Nanobody substitutions against a helix-turn-helix transcriptional regulator

The site on this actinomycete helix-turn-helix transcriptional regulator posed a problem of mixed chemistry. Leucine, proline and valine side chains lay among arginines, lysines and glutamates, spread over helices, strands and a loop. A binder had to cover nonpolar surface without stripping water from charged groups that it could not pair.

Target sequence: MIDGSCQTFVSDCQVRAAAELINHAWDPVVLSALRLGPTRRKELLMRIAGVSDKVLTQALQRLQARGLVVKVSSTDQASGRAGVVYQLSMLGESFANGPLAQLAQWAADNQDELVGPSATS

Starting nanobody: QVQLVESGGGLVQPGGRLRLSCAASGFTFDISHVQWYRQSPGTERELVAAINLNYDYPDYGDSVKGRFTISRDNAKTTVYLEMNSLKPEDTATYYCSAVDNGRLYWGRGTQVTVSS

All structures and binding changes described here were computed by a model, and none was measured. Residues were numbered sequentially along each chain, not by an antibody scheme. Each round made substitutions in the reference, the best nanobody so far, and was compared with it.

1. Changing histidine 33 to isoleucine in CDR1 and asparagine 52 to tyrosine in CDR2 lowered predicted affinity. Both original residues had hydrogen-bonded to target Glu93, and His33 had also rested on target Gly37 and Pro38. The variant could not be placed reliably. Isoleucine cannot donate a side-chain hydrogen bond and tyrosine is much longer than asparagine, so the carboxylate may have lost its partners.

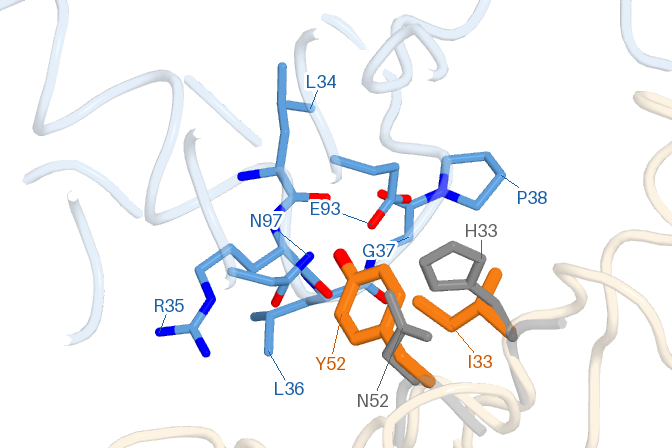
Histidine 33 to isoleucine and asparagine 52 to tyrosine, overlaid on the earlier pose near target Gly37, Pro38 and Glu93, with old side chains gray, new ones orange and target residues blue. Here and below, any dashes link polar atoms that lie close in one sampled model; the description keeps to bonds found in a majority of the models.

2. With alanine 50 to isoleucine in CDR2 and leucine 104 to tyrosine in CDR3, predicted affinity was lower. Ala50 had lain against target Leu36, and Leu104 against target Pro38. No dependable pose emerged, but either larger side chain could have crowded these nonpolar contacts.

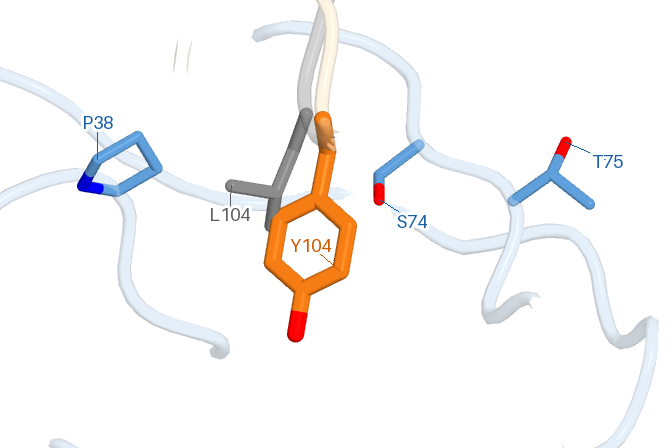
Leucine 104 to tyrosine, overlaid on the earlier pose beside target Pro38, Ser74 and Thr75.

3. Aspartate 30 to proline in CDR1 gave higher predicted affinity, and the variant became the reference. Neither residue held a steady contact with the target, so direct contacts did not explain the gain. Proline may have helped by stiffening the loop. In the new reference, binder Leu104 lay against target Pro38, Ser74 and Val85, and its backbone hydrogen-bonded to that of target Ser73.

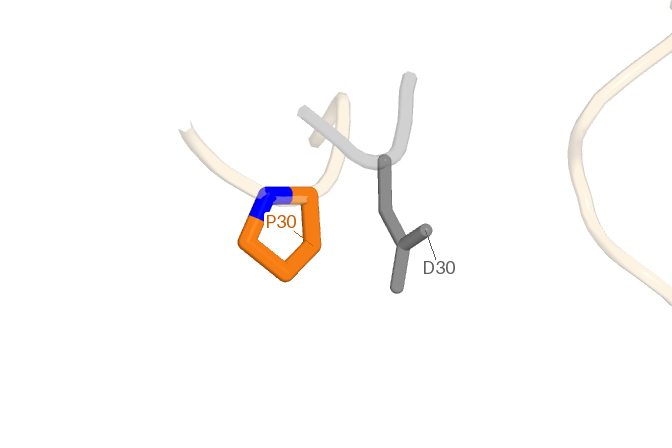
Aspartate 30 to proline, with no target residue near enough to draw.

4. Arginine 103 to aspartate and leucine 104 to lysine, both in CDR3, left predicted affinity far lower. Arg103 had only grazed target Val72 and Ser73, whereas Leu104 had occupied a largely nonpolar patch. The model found no convincing placement. Burying a lysine there would probably be costly, though the charge reversal next door could also have contributed.

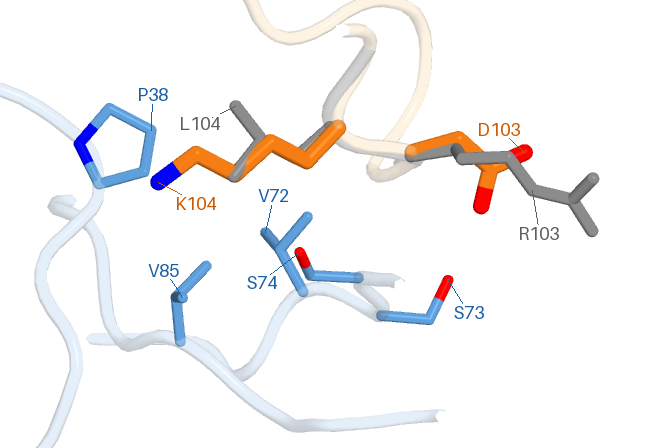
Arginine 103 to aspartate and leucine 104 to lysine, overlaid on the earlier pose near target Pro38, Val72, Ser73 and Val85.

5. Glycine 102 to arginine, alone in CDR3, lowered predicted affinity. Glycine had brushed target Val72 and Ser73, while arginine brushed only Val72. Binder Leu104 also lost its backbone hydrogen bond to target Ser73 and its packing against Ser74, suggesting that in this reference the arginine shifted the loop off the target strand.

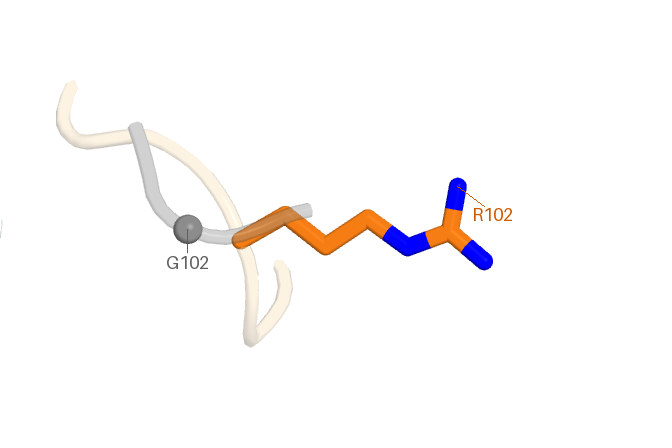
Glycine 102 to arginine, with no target residue close enough to show.

6. After tyrosine 57 to arginine in CDR2 and leucine 104 to valine, predicted affinity was much lower. Tyr57 had leaned on target Arg35, and Leu104 on the patch around target Pro38 and Val85. The pose became uncertain. Repulsion between arginines and the shorter reach of valine were both plausible causes.

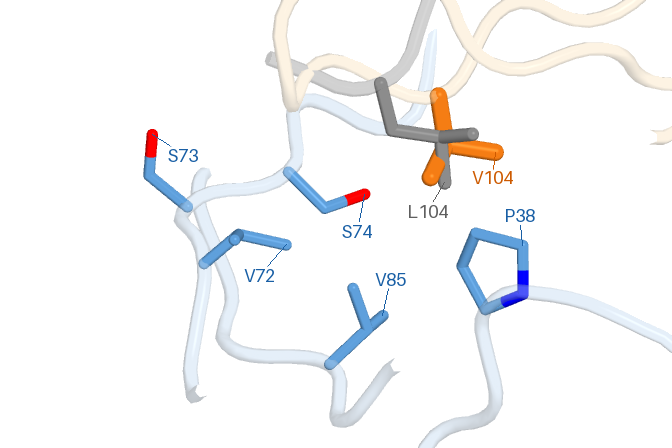
Leucine 104 to valine, with target Pro38, Ser73, Ser74 and Val85.

7. Pairing glutamine 35 to phenylalanine in CDR1 with arginine 103 to asparagine lowered predicted affinity sharply. Gln35 had hydrogen-bonded to the backbone of target Leu36 and Pro38, while Arg103 had made only glancing contact. No trustworthy pose resulted. A phenyl ring cannot replace an amide's hydrogen bonds, a likely cost that this pair did not isolate.

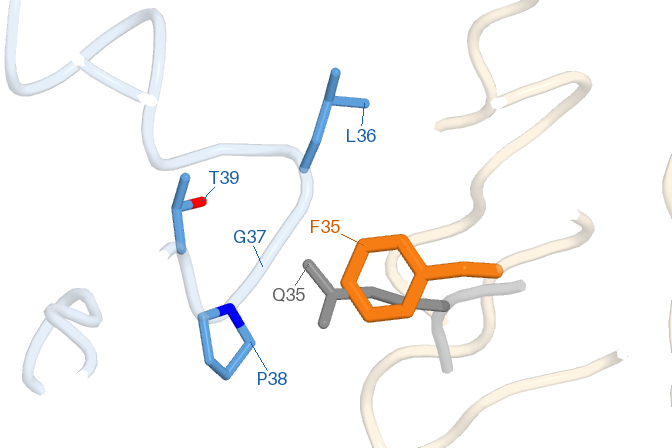
Glutamine 35 to phenylalanine, with target Leu36, Gly37, Pro38 and Thr39.

8. The single substitution asparagine 52 to arginine made predicted affinity far lower. Asn52 had hydrogen-bonded to target Glu93. Although arginine could in principle form a salt bridge there, the variant had no reliable placement. The position seemed to need a short polar group, and nearby target Arg35 may have repelled the added charge.

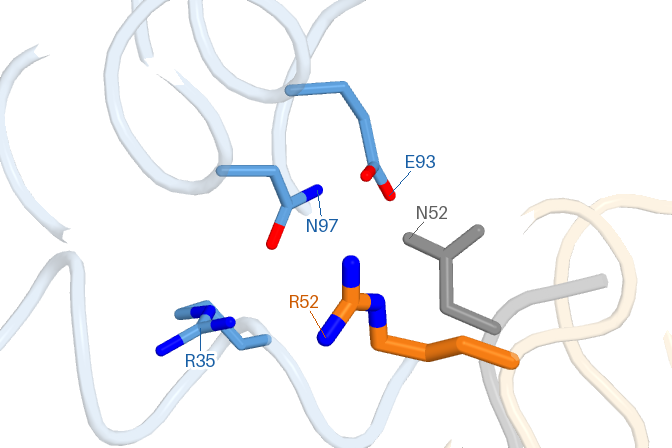
Asparagine 52 to arginine, with target Arg35, Glu93 and Asn97.

9. Glycine 102 to leucine together with leucine 104 to valine also gave much lower predicted affinity. Gly102 had scarcely met the target strand, whereas Leu104 had packed and hydrogen-bonded along it. The new contacts could not be established. Valine was shared with round 6, which cast suspicion on it without proving it responsible.

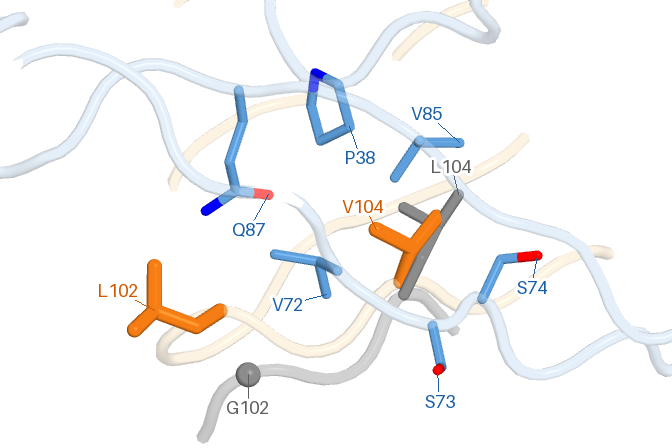
Glycine 102 to leucine and leucine 104 to valine, with target Pro38, Val72, Val85 and Gln87.

10. Histidine 33 to asparagine and arginine 103 to isoleucine raised predicted affinity, and both were carried forward. Asn33 kept the hydrogen bond to target Glu93 and the contact with Gly37, but gave up histidine's bond to the target Arg35 backbone. Ile103 lightly touched target Thr75 as well as Val72 and Ser73, and binder Gly102 now shared a backbone hydrogen bond with Ser73. Either the compact amide or isoleucine's preference for an extended backbone might have helped.

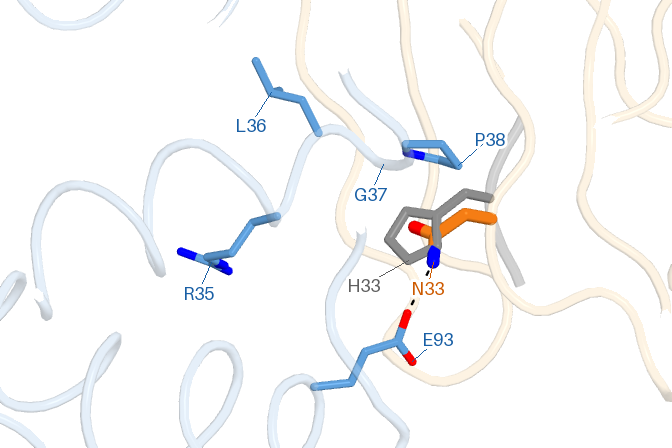
Histidine 33 to asparagine, with target Arg35, Gly37 and Glu93.

11. With aspartate 59 to threonine in CDR2 and glycine 102 to leucine, predicted affinity was essentially unchanged, and the reference stood. Thr59 lay against target Leu36 as aspartate had, and Leu102 kept the backbone bond to target Ser73. Binder framework Glu44 lost its salt bridge to target Arg40. The apparent tolerance of Leu102 pointed again to valine in round 9, although the reference had since changed.

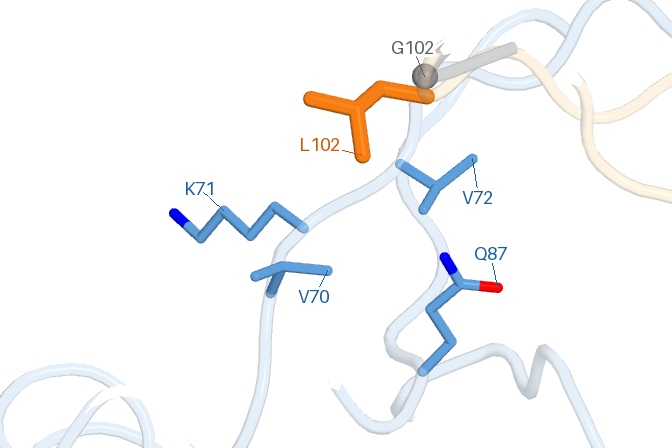
Glycine 102 to leucine, with target Val70, Lys71, Val72 and Gln87.

12. Glycine 102 to asparagine and leucine 104 to proline sent predicted affinity far lower. Both original residues had made backbone hydrogen bonds with target Ser73, and the variant could not be positioned with confidence. Proline lacks an amide hydrogen and restricts the backbone, so it may have broken this pairing.

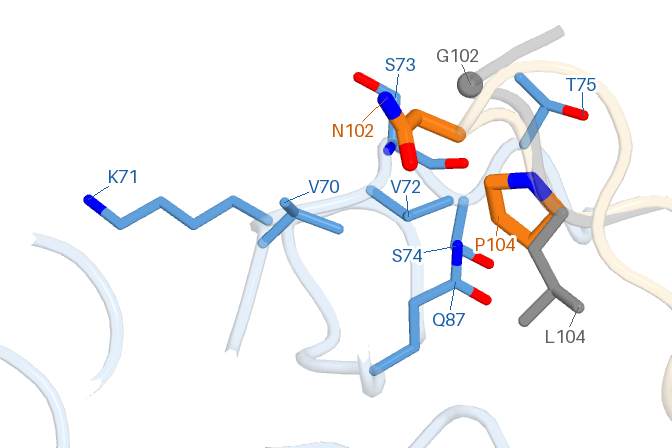
Glycine 102 to asparagine and leucine 104 to proline, overlaid on the earlier pose along target Val70 through Thr75.

13. For tyrosine 55 to methionine in CDR2 and leucine 104 to isoleucine, predicted affinity was much lower. Tyr55 had covered target Glu93 and Asn97, and Leu104 had met target Pro38, Ser74 and Val85. With no secure pose, the loss of the flat ring could not be separated from a possible misfit of isoleucine, which branches closer to the backbone.

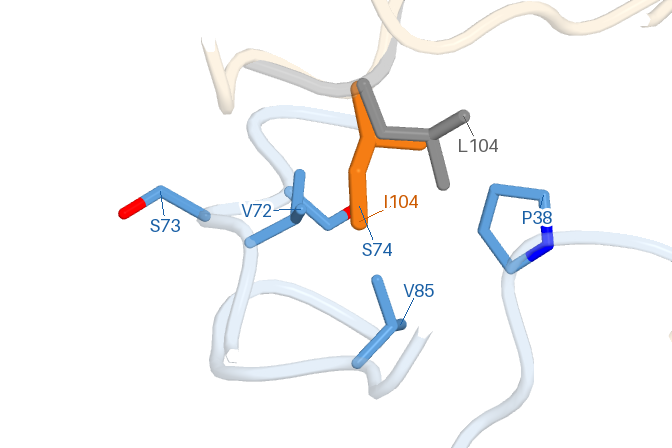
Leucine 104 to isoleucine, overlaid on the earlier pose near target Pro38, Ser74 and Val85.

14. Glutamine 35 to methionine and tyrosine 55 to alanine produced a large drop in predicted affinity. The binding geometry was unresolved. Methionine could not reproduce glutamine's hydrogen bonds to the target Leu36 and Pro38 backbone, and alanine was probably too small to cover target Glu93 and Asn97. Either loss could have mattered.

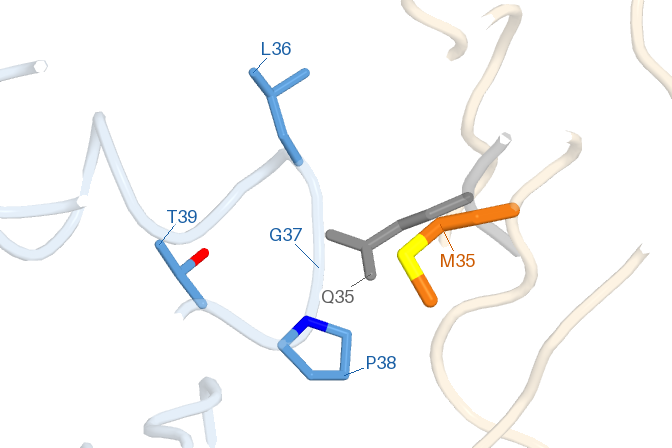
Glutamine 35 to methionine, with target Leu36, Gly37, Pro38 and Thr39.

15. Serine 32 to asparagine and asparagine 33 to arginine, both in CDR1, lowered predicted affinity greatly. Ser32 had only skimmed target Glu93, while Asn33 had hydrogen-bonded to it and rested on target Gly37. No credible pose was found. As in round 8, arginine may have been too long for the space beside this glutamate.

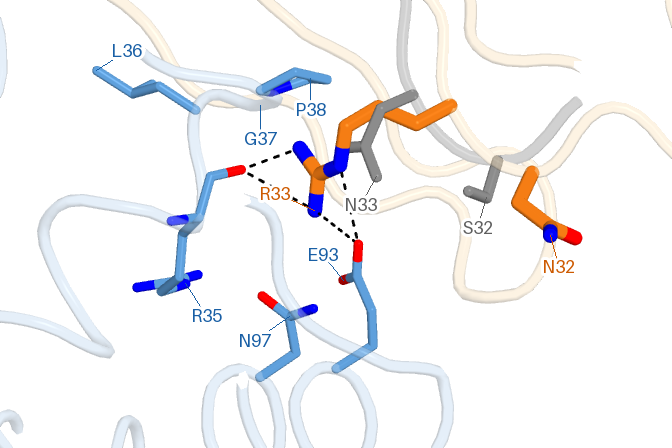
Serine 32 to asparagine and asparagine 33 to arginine, with target Arg35, Gly37 and Glu93.

16. Proline 58 to threonine in CDR2 and glycine 102 to arginine gave higher predicted affinity, and both were kept. Neither residue at 58 contacted the target steadily. Arg102 retained the backbone bond to target Ser73 and added packing against target Val70. The same arginine had been unfavorable in round 5, so the substitutions from round 10 may have helped accommodate it, or Thr58 may have supplied the gain indirectly.

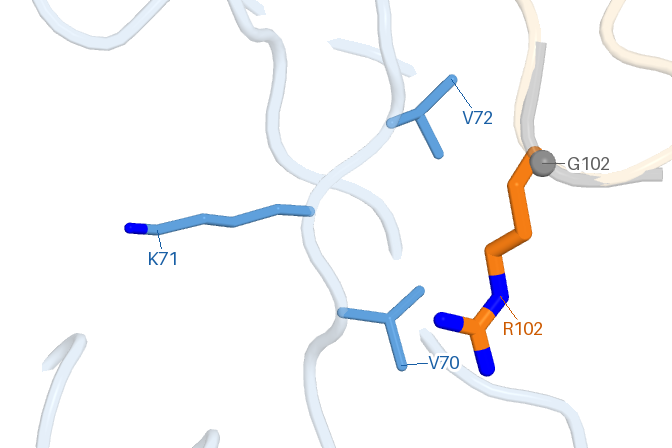
Glycine 102 to arginine, with target Val70, Lys71 and Val72.

The best design came from round 16 and carried Pro30, Asn33, Thr58, Arg102 and Ile103. Its predicted affinity was far higher than that of the starting nanobody, though its interface was modelled with only moderate confidence.

Final sequence: QVQLVESGGGLVQPGGRLRLSCAASGFTFPISNVQWYRQSPGTERELVAAINLNYDYTDYGDSVKGRFTISRDNAKTTVYLEMNSLKPEDTATYYCSAVDNRILYWGRGTQVTVSS

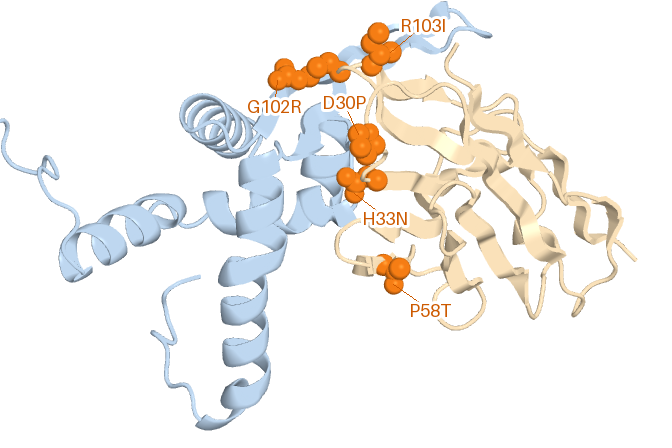
The final complex, with the target pale blue, the binder pale orange and side chains that differ from the start as orange spheres.

The predictions favored a binder that met the target's polar groups with amides: Gln35 for the backbone of target Leu36 and Pro38, and the short Asn33 and Asn52 for target Glu93. Around these, binder Tyr55 covered target Glu93 and Asn97, while binder Leu47, Ala50, Tyr57 and Asp59 surrounded target Leu36. Framework Tyr37 hydrogen-bonded to target Glu43, and framework Glu44 paired with target Arg40 and Lys42, though neither was varied.

In CDR3, the predictions favored backbone pairing of positions 102 and 104 with target Ser73, and leucine at 104 against target Pro38 and Val85. Every replacement of that leucine accompanied lower predicted affinity, although none was tested alone. Position 102 accepted larger side chains in designs that kept the pairing. The changes to avoid, on these predictions, were bulky residues at 33 and 52, nonpolar replacements for Gln35, and anything likely to pull CDR3 away from the target strand.